# Substitutions in a minibinder against an anti-sigma factor antagonist

The target, an anti-sigma factor antagonist from Pseudonocardiaceae: MPSTEPNGLTAQSPANTRTTSRDAHGMRIEASHREDGVVLARVSGEVDLLSAPELRKWIQDEVSPPSGLVLDLDGIGFLGSAGLSVLAELTERSLGERLRWAIVATSRVVLRPLEATGLAAQMPVYAGIEEALGSVRAAD

The starting binder, a helical protein of 69 residues: MTKKELLERIEKLPPKEREAFYQLRKYAKSLNAKKMEEADKKNLEVFAKHQDLYQFIFEYYIVEGKENQ

Predicted complex (target, then binder):
């Protein structure tokens, strides 16, 4: 449908997907709240000691079961220890709250810290967004 | 930057800043993400002032995995 019949003055039409963005401290989160109940968040820039608290807060505010979460981390240029801690907390939250989630990551900037700290074995990591979405939607 | 340049720059810092970076390096070498986060909170202003040193330590010891204990 190229358009519903909005009056052209409408700031927003009812929609089955909502997209948002947040910029904080050299990090950007671009998110879609999909009709299938998955939140797809694409994170870019630096996730460091200044920006990681904003990522933590964003996830806390925007993601709750039964919604699933896909974090696409391939746009990140730096993932520091504070960012790794946010991901570790998600792993614990997934177990305690039955949060369905997955990570998209192919770069060494993300994969090496996850492997070196042992976190990669504790979370679902995929090379592509479609694989991650499938795992979160269908993994009952 | 090189490891030699990193160490030379750390040695030129005031004593409290120098100690903060040596502790960070110790935790990065031991792959202790929790201790690194604690150091981040304790030394936020120092690490923010010298972000290039901070990022190099993490990349050298964690991402590239060099000299891990």
């Amino acid at each position: 449908m190229p358009s519903t019949e909005p009056n052209g003055l409408t700031a927003q039409s009812p929609a089955n997907t909502r997209t948002t963005s947040r910029d904080a401290h050299g990090m950007r989160i671009e998110a879609s709240h999909r009709e299938d109940g998955v939140v797809l968040a694409r994170v870019s820039g630096e996730v460091d000691l200044l920006s990681a608290p904003e990522l933590r807060k964003w996830i806390q505010d925007e993601v709750s079961p039964p919604s699933g979460l896909v974090l696409d981390l391939d746009g990140i240029g730096f993932l520091g220890s504070a960012g790794l801690s946010v991901l570790a907390e998600l792993t614990e939250r997934s177990l305690g709250e039955r949060l369905r989630w997955a990570i998209v990551a192919t770069s060494r900037v993300v994969l090496r810290p996850l492997e070196a700290t042992g976190l990669a074995a504790q979370m679902p990591v995929y090379a592509g967004i479609e694989e991650a979405l499938g795992s979160v939607r269908a993994a009952d | 930057m090189t490891k030699k340049e990193l160490l030379e720059r750390i040695e030129k810092l005031p004593p409290k800043e120098r100690e903060a970076f040596y502790q960070l390096r110790k935790y990065a070498k031991s792959l202790n993400a929790k201790k690194m986060e604690e150091a981040d909170k304790k030394n936020l202003e120092v690490f923010a002032k010298h972000q290039d040193l901070y990022q190099f330590i993490f990349e050298y010891y964690i991402v590239e995995g060099k000299e891990n204990q």

The site on the target includes loop residues E46, D48, L49, L50 and G77 through G80, along with helical residues S81, A82, L84, S85, A88, R108, R112, P113, A116, T117 and L119. Much of it is nonpolar, with acidic side chains in one loop and arginines in the helical part.

All structures and binding outcomes here are computational estimates, and none has been measured. Each step alters the baseline, the best design so far, and is compared with it.

## Step 1: E37T and D40I

Binder E37 and D40 lie in helix 3. Their contacts are unknown, because the starting design cannot be placed reliably on the target. Is E37T with D40I a good idea or a bad idea for binding?

Prediction: A bad idea; binding drops. The variant's placement is also uncertain, so contacts cannot explain the loss. Both acids stay.

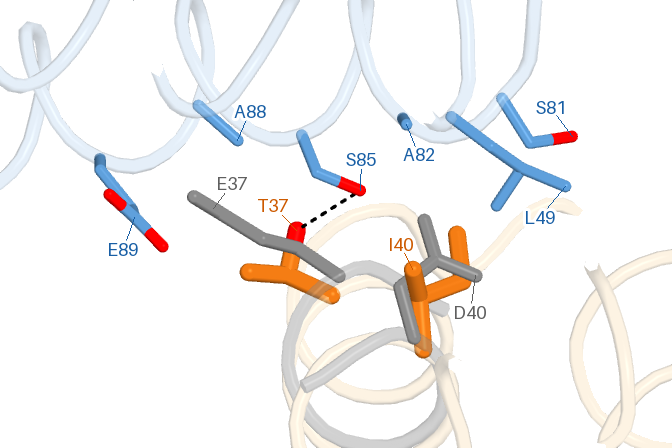
E37T and D40I near target L49, S81, A82 and S85, with the old binder laid onto the new pose, old side chains gray, new ones orange and target residues blue. The close-ups each come from a single predicted structure, whose polar contacts are dashed; the text goes by what most predictions agree on, which may be fewer bonds.

## Step 2: V63F

Binder V63, in helix 4, has no assignable partner. Would you expect V63F to help the binder engage the target?

Prediction: No, it should hinder engagement. The ring may be too bulky, but there is no dependable structure to check this against. Valine stays.

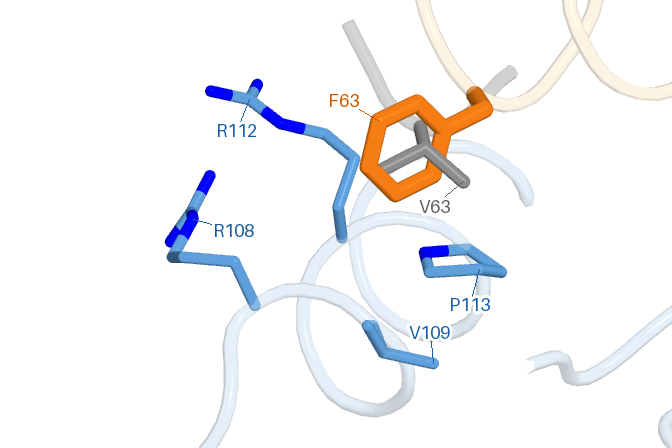
V63F with target R108, V109, R112 and P113.

## Step 3: Q55L and V63M

Binder Q55 shares helix 4 with V63, and its contacts are equally uncertain. Is Q55L with V63M a favourable change?

Prediction: No, unfavourable. The binder still has no clear position, and the cost cannot be assigned to either substitution. The starting design remains the baseline.

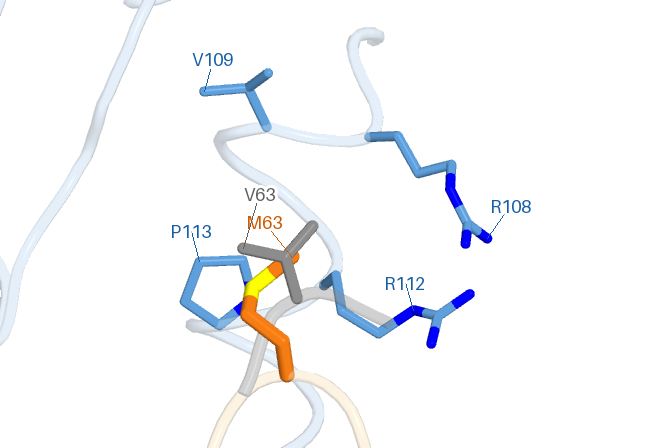
V63M with target R108, V109, R112 and P113.

## Step 4: Q55R and I62V

This pair adds a positive charge and removes a methyl group in binder helix 4, at positions without known partners. Does Q55R with I62V reduce binding?

Prediction: No, it increases it. The binder now has a credible placement: its R55 forms a salt bridge with target E46 and lies against target F78, while its V62 meets target P113. Charge pairing or a closer nonpolar fit could contribute, but the substitutions are not tested separately. Both enter the baseline.

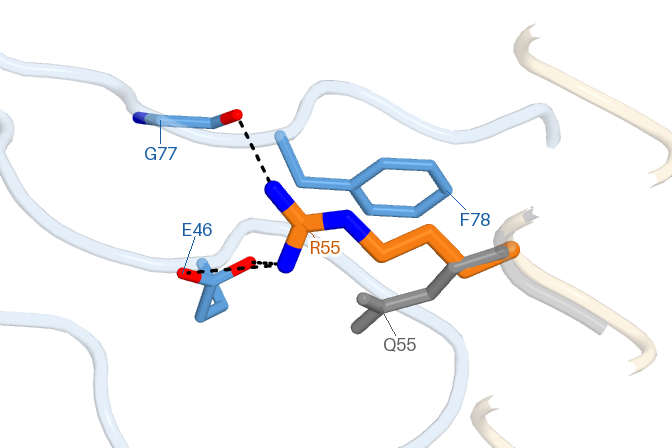
Q55R with target E46, G77 and F78.

## Step 5: F47V and R55E

Binder F47, in helix 3, rests on target L49, and binder R55 engages target E46 and F78. Does F47V with R55E improve binding, or is it a liability?

Prediction: Neither; it is about neutral. Binder V47 has no lasting contact, and E55 keeps target F78 but loses the salt bridge. Binder Y54 also loses target L49 and S81, and binder F58 loses target S81. The contacts do not explain this tolerance, which suggests that the salt bridge is dispensable. The baseline stands.

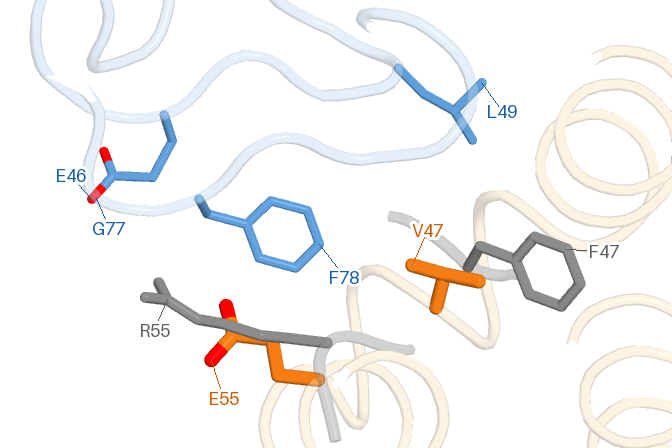
R55E and F47V with target E46, L49, G77 and F78.

## Step 6: L44F

Binder L44, in helix 3, touches target L49. Is the L44F variant predicted to improve on the baseline?

Prediction: Yes, by a large margin. F44 reaches both L49 and L50 of the target, while binder F47 loses its contact with that L49. The broader ring probably covers the neighbouring leucines better. L44F is carried forward.

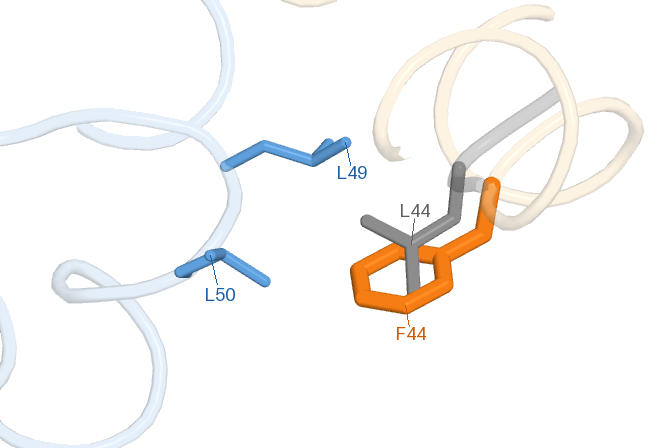
L44F with target L49 and L50.

## Step 7: D40E

Binder D40 now touches target L49 and hydrogen-bonds to target S81. Is D40E, which lengthens the acid by one carbon, a good idea or a bad one?

Prediction: A bad idea; binding drops sharply. E40 still bonds to target S81 but leaves target L49. Binder Y54 loses its bond to target S81 and meets target F78, and binder E37 gains a bond to target S85. Since the charge is unchanged, the extra length probably disturbs a close fit. D40 stays.

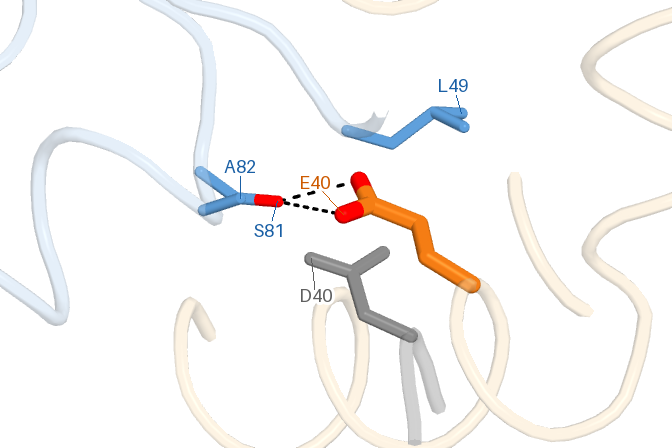
D40E with target L49, S81 and A82.

## Step 8: L24Y

Binder L24, in helix 2, makes no consistent contact with the target. Would you expect L24Y to help engagement?

Prediction: Yes, it should help greatly. Y24 lies against target S81 and hydrogen-bonds to it. Binder D40 gains a bond to the backbone of target A82, and binder Y54 meets target D48. Tyrosine's reach and hydroxyl likely let it join a polar network that leucine cannot. L24Y enters the baseline.

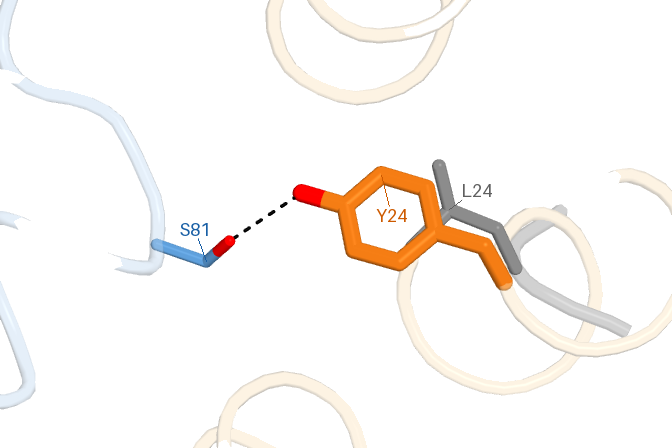
L24Y with target S81.

## Step 9: D40T and Q51R

Binder D40 bonds to target S81 and A82, while binder Q51, in helix 4, touches target L50. Is D40T with Q51R favourable for binding?

Prediction: No, unfavourable. R51 forms salt bridges with target E46 and D48 and contacts target L49 and L50, but T40 only grazes target L49 and S81. Losing the aspartate's hydrogen bonds plausibly outweighs any gain, though this pair alone cannot show it. Neither is kept.

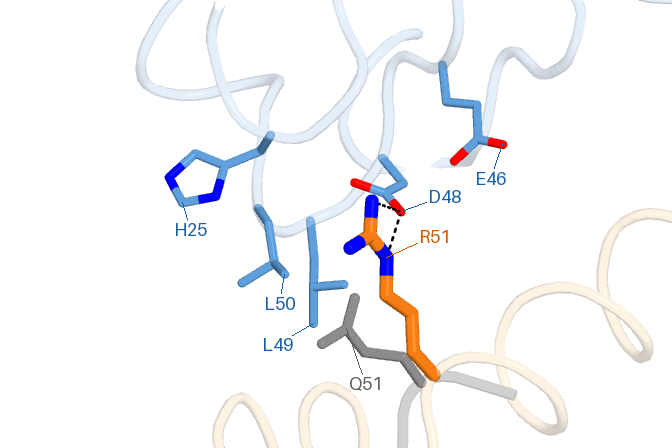
Q51R with target E46, D48, L49 and L50.

## Step 10: K3E and E37I

Binder K3, in helix 1, has no regular target partner. Binder E37 touches target S85 and sits near the like charge of target E89. Does K3E with E37I reduce binding?

Prediction: No, binding holds. E3 also lacks a partner, and I37 keeps target S85 without the like-charge pairing. Binder Y24 loses its packing against target S81, which may offset that relief. The baseline is unchanged.

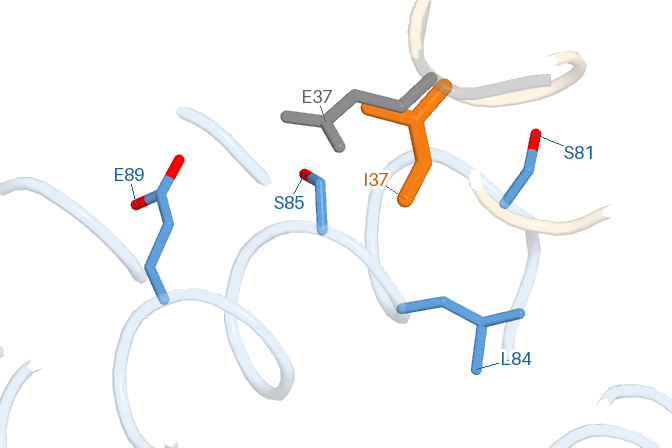
E37I with target S81, L84, S85 and E89.

## Step 11: R55M and V63W

Binder R55 contacts target E46 and F78, and binder V63 makes a backbone hydrogen bond with target R108. Does R55M with V63W improve binding, or is it a liability?

Prediction: It is a serious liability. M55 keeps target F78 but loses the salt bridge. W63 presses against target V109 and P113, and its backbone bond moves to target R112. Since step 5 tolerates losing the bridge, the likelier cause is tryptophan's bulk shifting helix 4, although it is not isolated. Both are dropped.

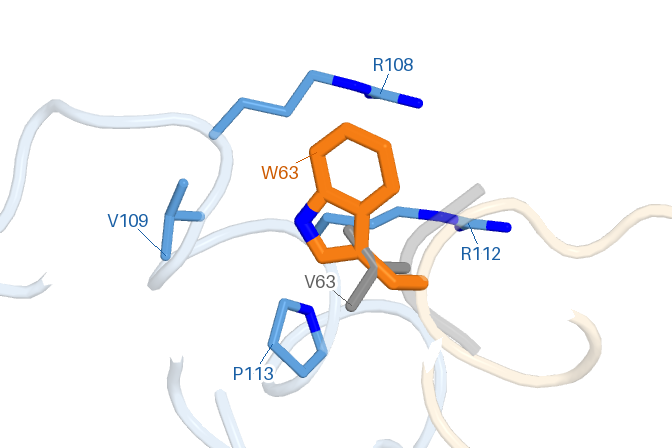
V63W with target R108, V109, R112 and P113.

## Step 12: A33W

Binder A33, in helix 3, sits against target T117. Is the A33W variant expected to improve on the baseline?

Prediction: No, it is a setback. W33 adds target A88 and L119 to its partners, while binder Y24 loses its packing against target S81. The contacts do not clearly explain the decline; perhaps the large ring strains a fit that suits alanine. A33 stays.

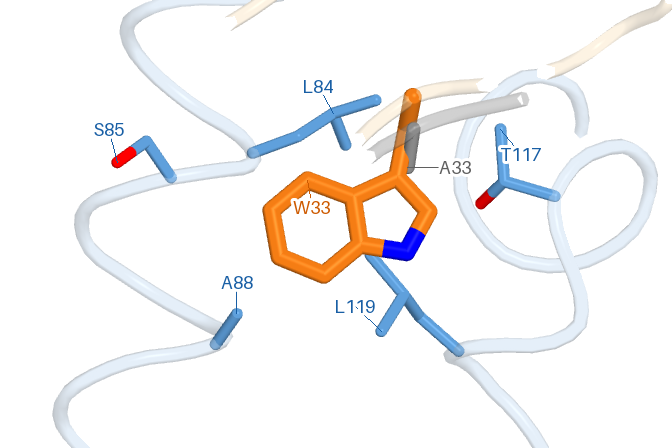
A33W with target A88, T117 and L119.

## Step 13: Y54M and F58D

In helix 4, binder Y54 touches target D48 and L49 and bonds to target S81. Binder F58 nestles among target F78, G80, S81, L84 and P113. Is Y54M with F58D a good idea or a bad one?

Prediction: A bad idea; binding falls steeply, and the binder can no longer be placed reliably. Putting a charge where a ring fills a largely nonpolar patch is the likely cause, though Y54M may contribute. Neither is kept.

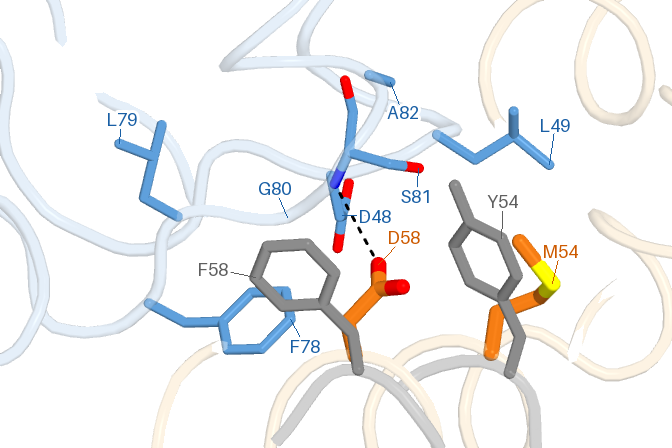
F58D and Y54M with target D48, L49, F78, G80 and S81.

## Step 14: V63I and E64N

Binder V63 has its backbone bond with target R108, which binder E64, also in helix 4, only brushes. Would you expect V63I with E64N to help engagement?

Prediction: No, engagement seems unaffected. I63 keeps the bond and adds target F78 and P113. Target R108 gains a hydrogen bond from binder N64 and a salt bridge from binder E67. Such polar contacts may gain little over contact with water. The baseline stands.

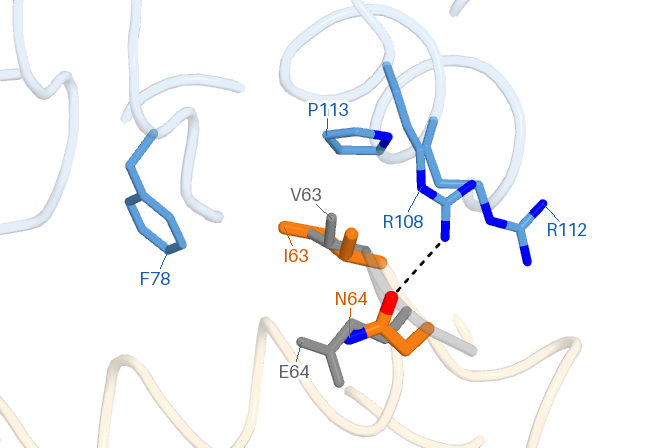
V63I and E64N with target F78, R108, R112 and P113.

## Step 15: E37I

Binder E37 still touches target S85, close to target E89. Is E37I on its own a favourable change?

Prediction: Neutral, neither favourable nor harmful. As in step 10, I37 keeps target S85 while binder Y24 loses its packing against target S81. Removing the like charge appears insufficient by itself, and the matching results suggest that K3E matters little. E37I is not kept.

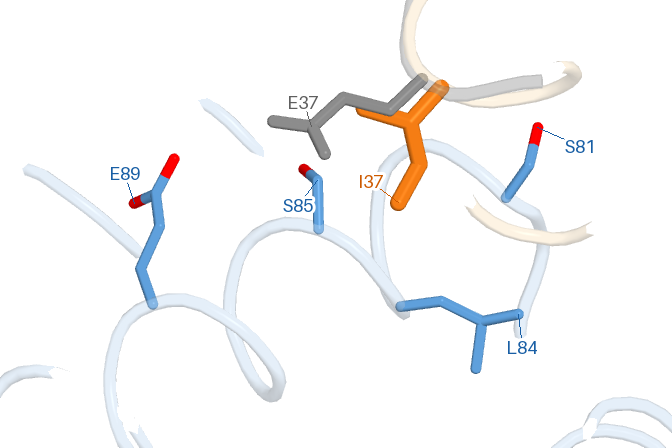
E37I with target S81, L84, S85 and E89.

## Step 16: E37F and Y54L

Binder E37 meets target S85, and binder Y54 contacts target D48, L49 and S81. Does E37F with Y54L reduce binding?

Prediction: No, it increases it. F37 spreads across target S81, L84, S85 and A88. L54 only skims target L49, and binder R55 loses its salt bridge with target E46. The new ring covers more of the target helix than isoleucine does and may outweigh those losses, but neither substitution is isolated. Both enter the baseline.

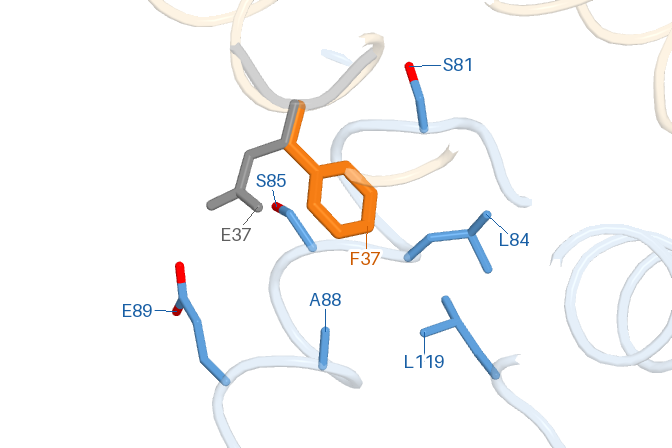
E37F with target S81, L84, S85 and A88.

## Step 17: Q51R

Binder Q51 lies against target L50. Does Q51R improve binding, or is it a liability?

Prediction: Neither; it is about neutral. R51 keeps target L50 and adds a salt bridge with target D48, which perhaps only repays the cost of shedding water. This points to D40T as the problem in step 9, although the baseline has since changed. Q51 stays.

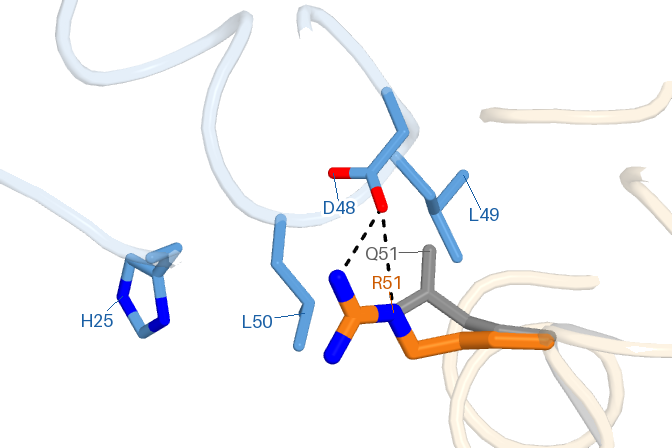
Q51R with target D48, L49 and L50.

## The best design and what the target favours

The best design comes from step 16 and carries L24Y, E37F, L44F, Y54L, Q55R and I62V. Its predicted binding is far better than that of the starting design, and its interface is modelled with confidence.

Its sequence: MTKKELLERIEKLPPKEREAFYQYRKYAKSLNAKKMFEADKKNFEVFAKHQDLLRFIFEYYVVEGKENQ

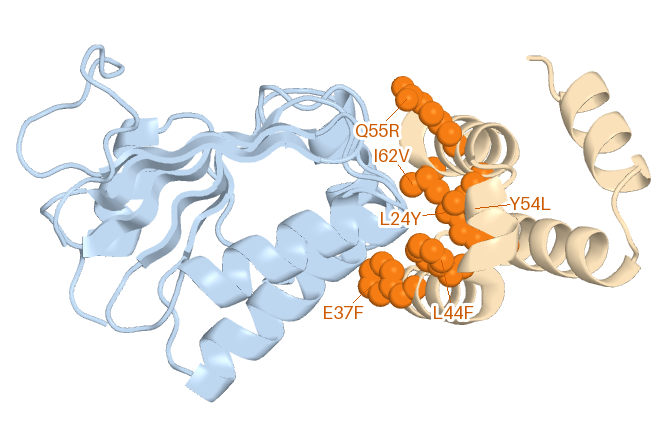
The whole final complex, with the target pale blue, the binder pale orange and side chains that differ from the start as orange spheres.

The predictions favour aromatic rings over the target's largely nonpolar patches: binder F44 on target L49 and L50, binder F58 among target F78, L84 and P113, and binder F37 along the target helix from S81 to A88. The evidence is cleanest for F44, since the other rings are added or removed only in paired substitutions.

Around target S81, they favour hydrogen-bonding side chains of suitable reach, namely tyrosine at binder position 24 and the short aspartate at 40. Compact nonpolar residues appear to suit the edges, with alanine at binder position 33, valine at 62, and valine or isoleucine at 63. Binder R55 rests on target F78, but its salt bridge seems optional, and added salt bridges to target D48 or R108 bring no clear predicted gain.

The predictions argue against lengthening or removing the acid at binder position 40, placing large rings at 33 or 63, and, probably, burying a charge at 58.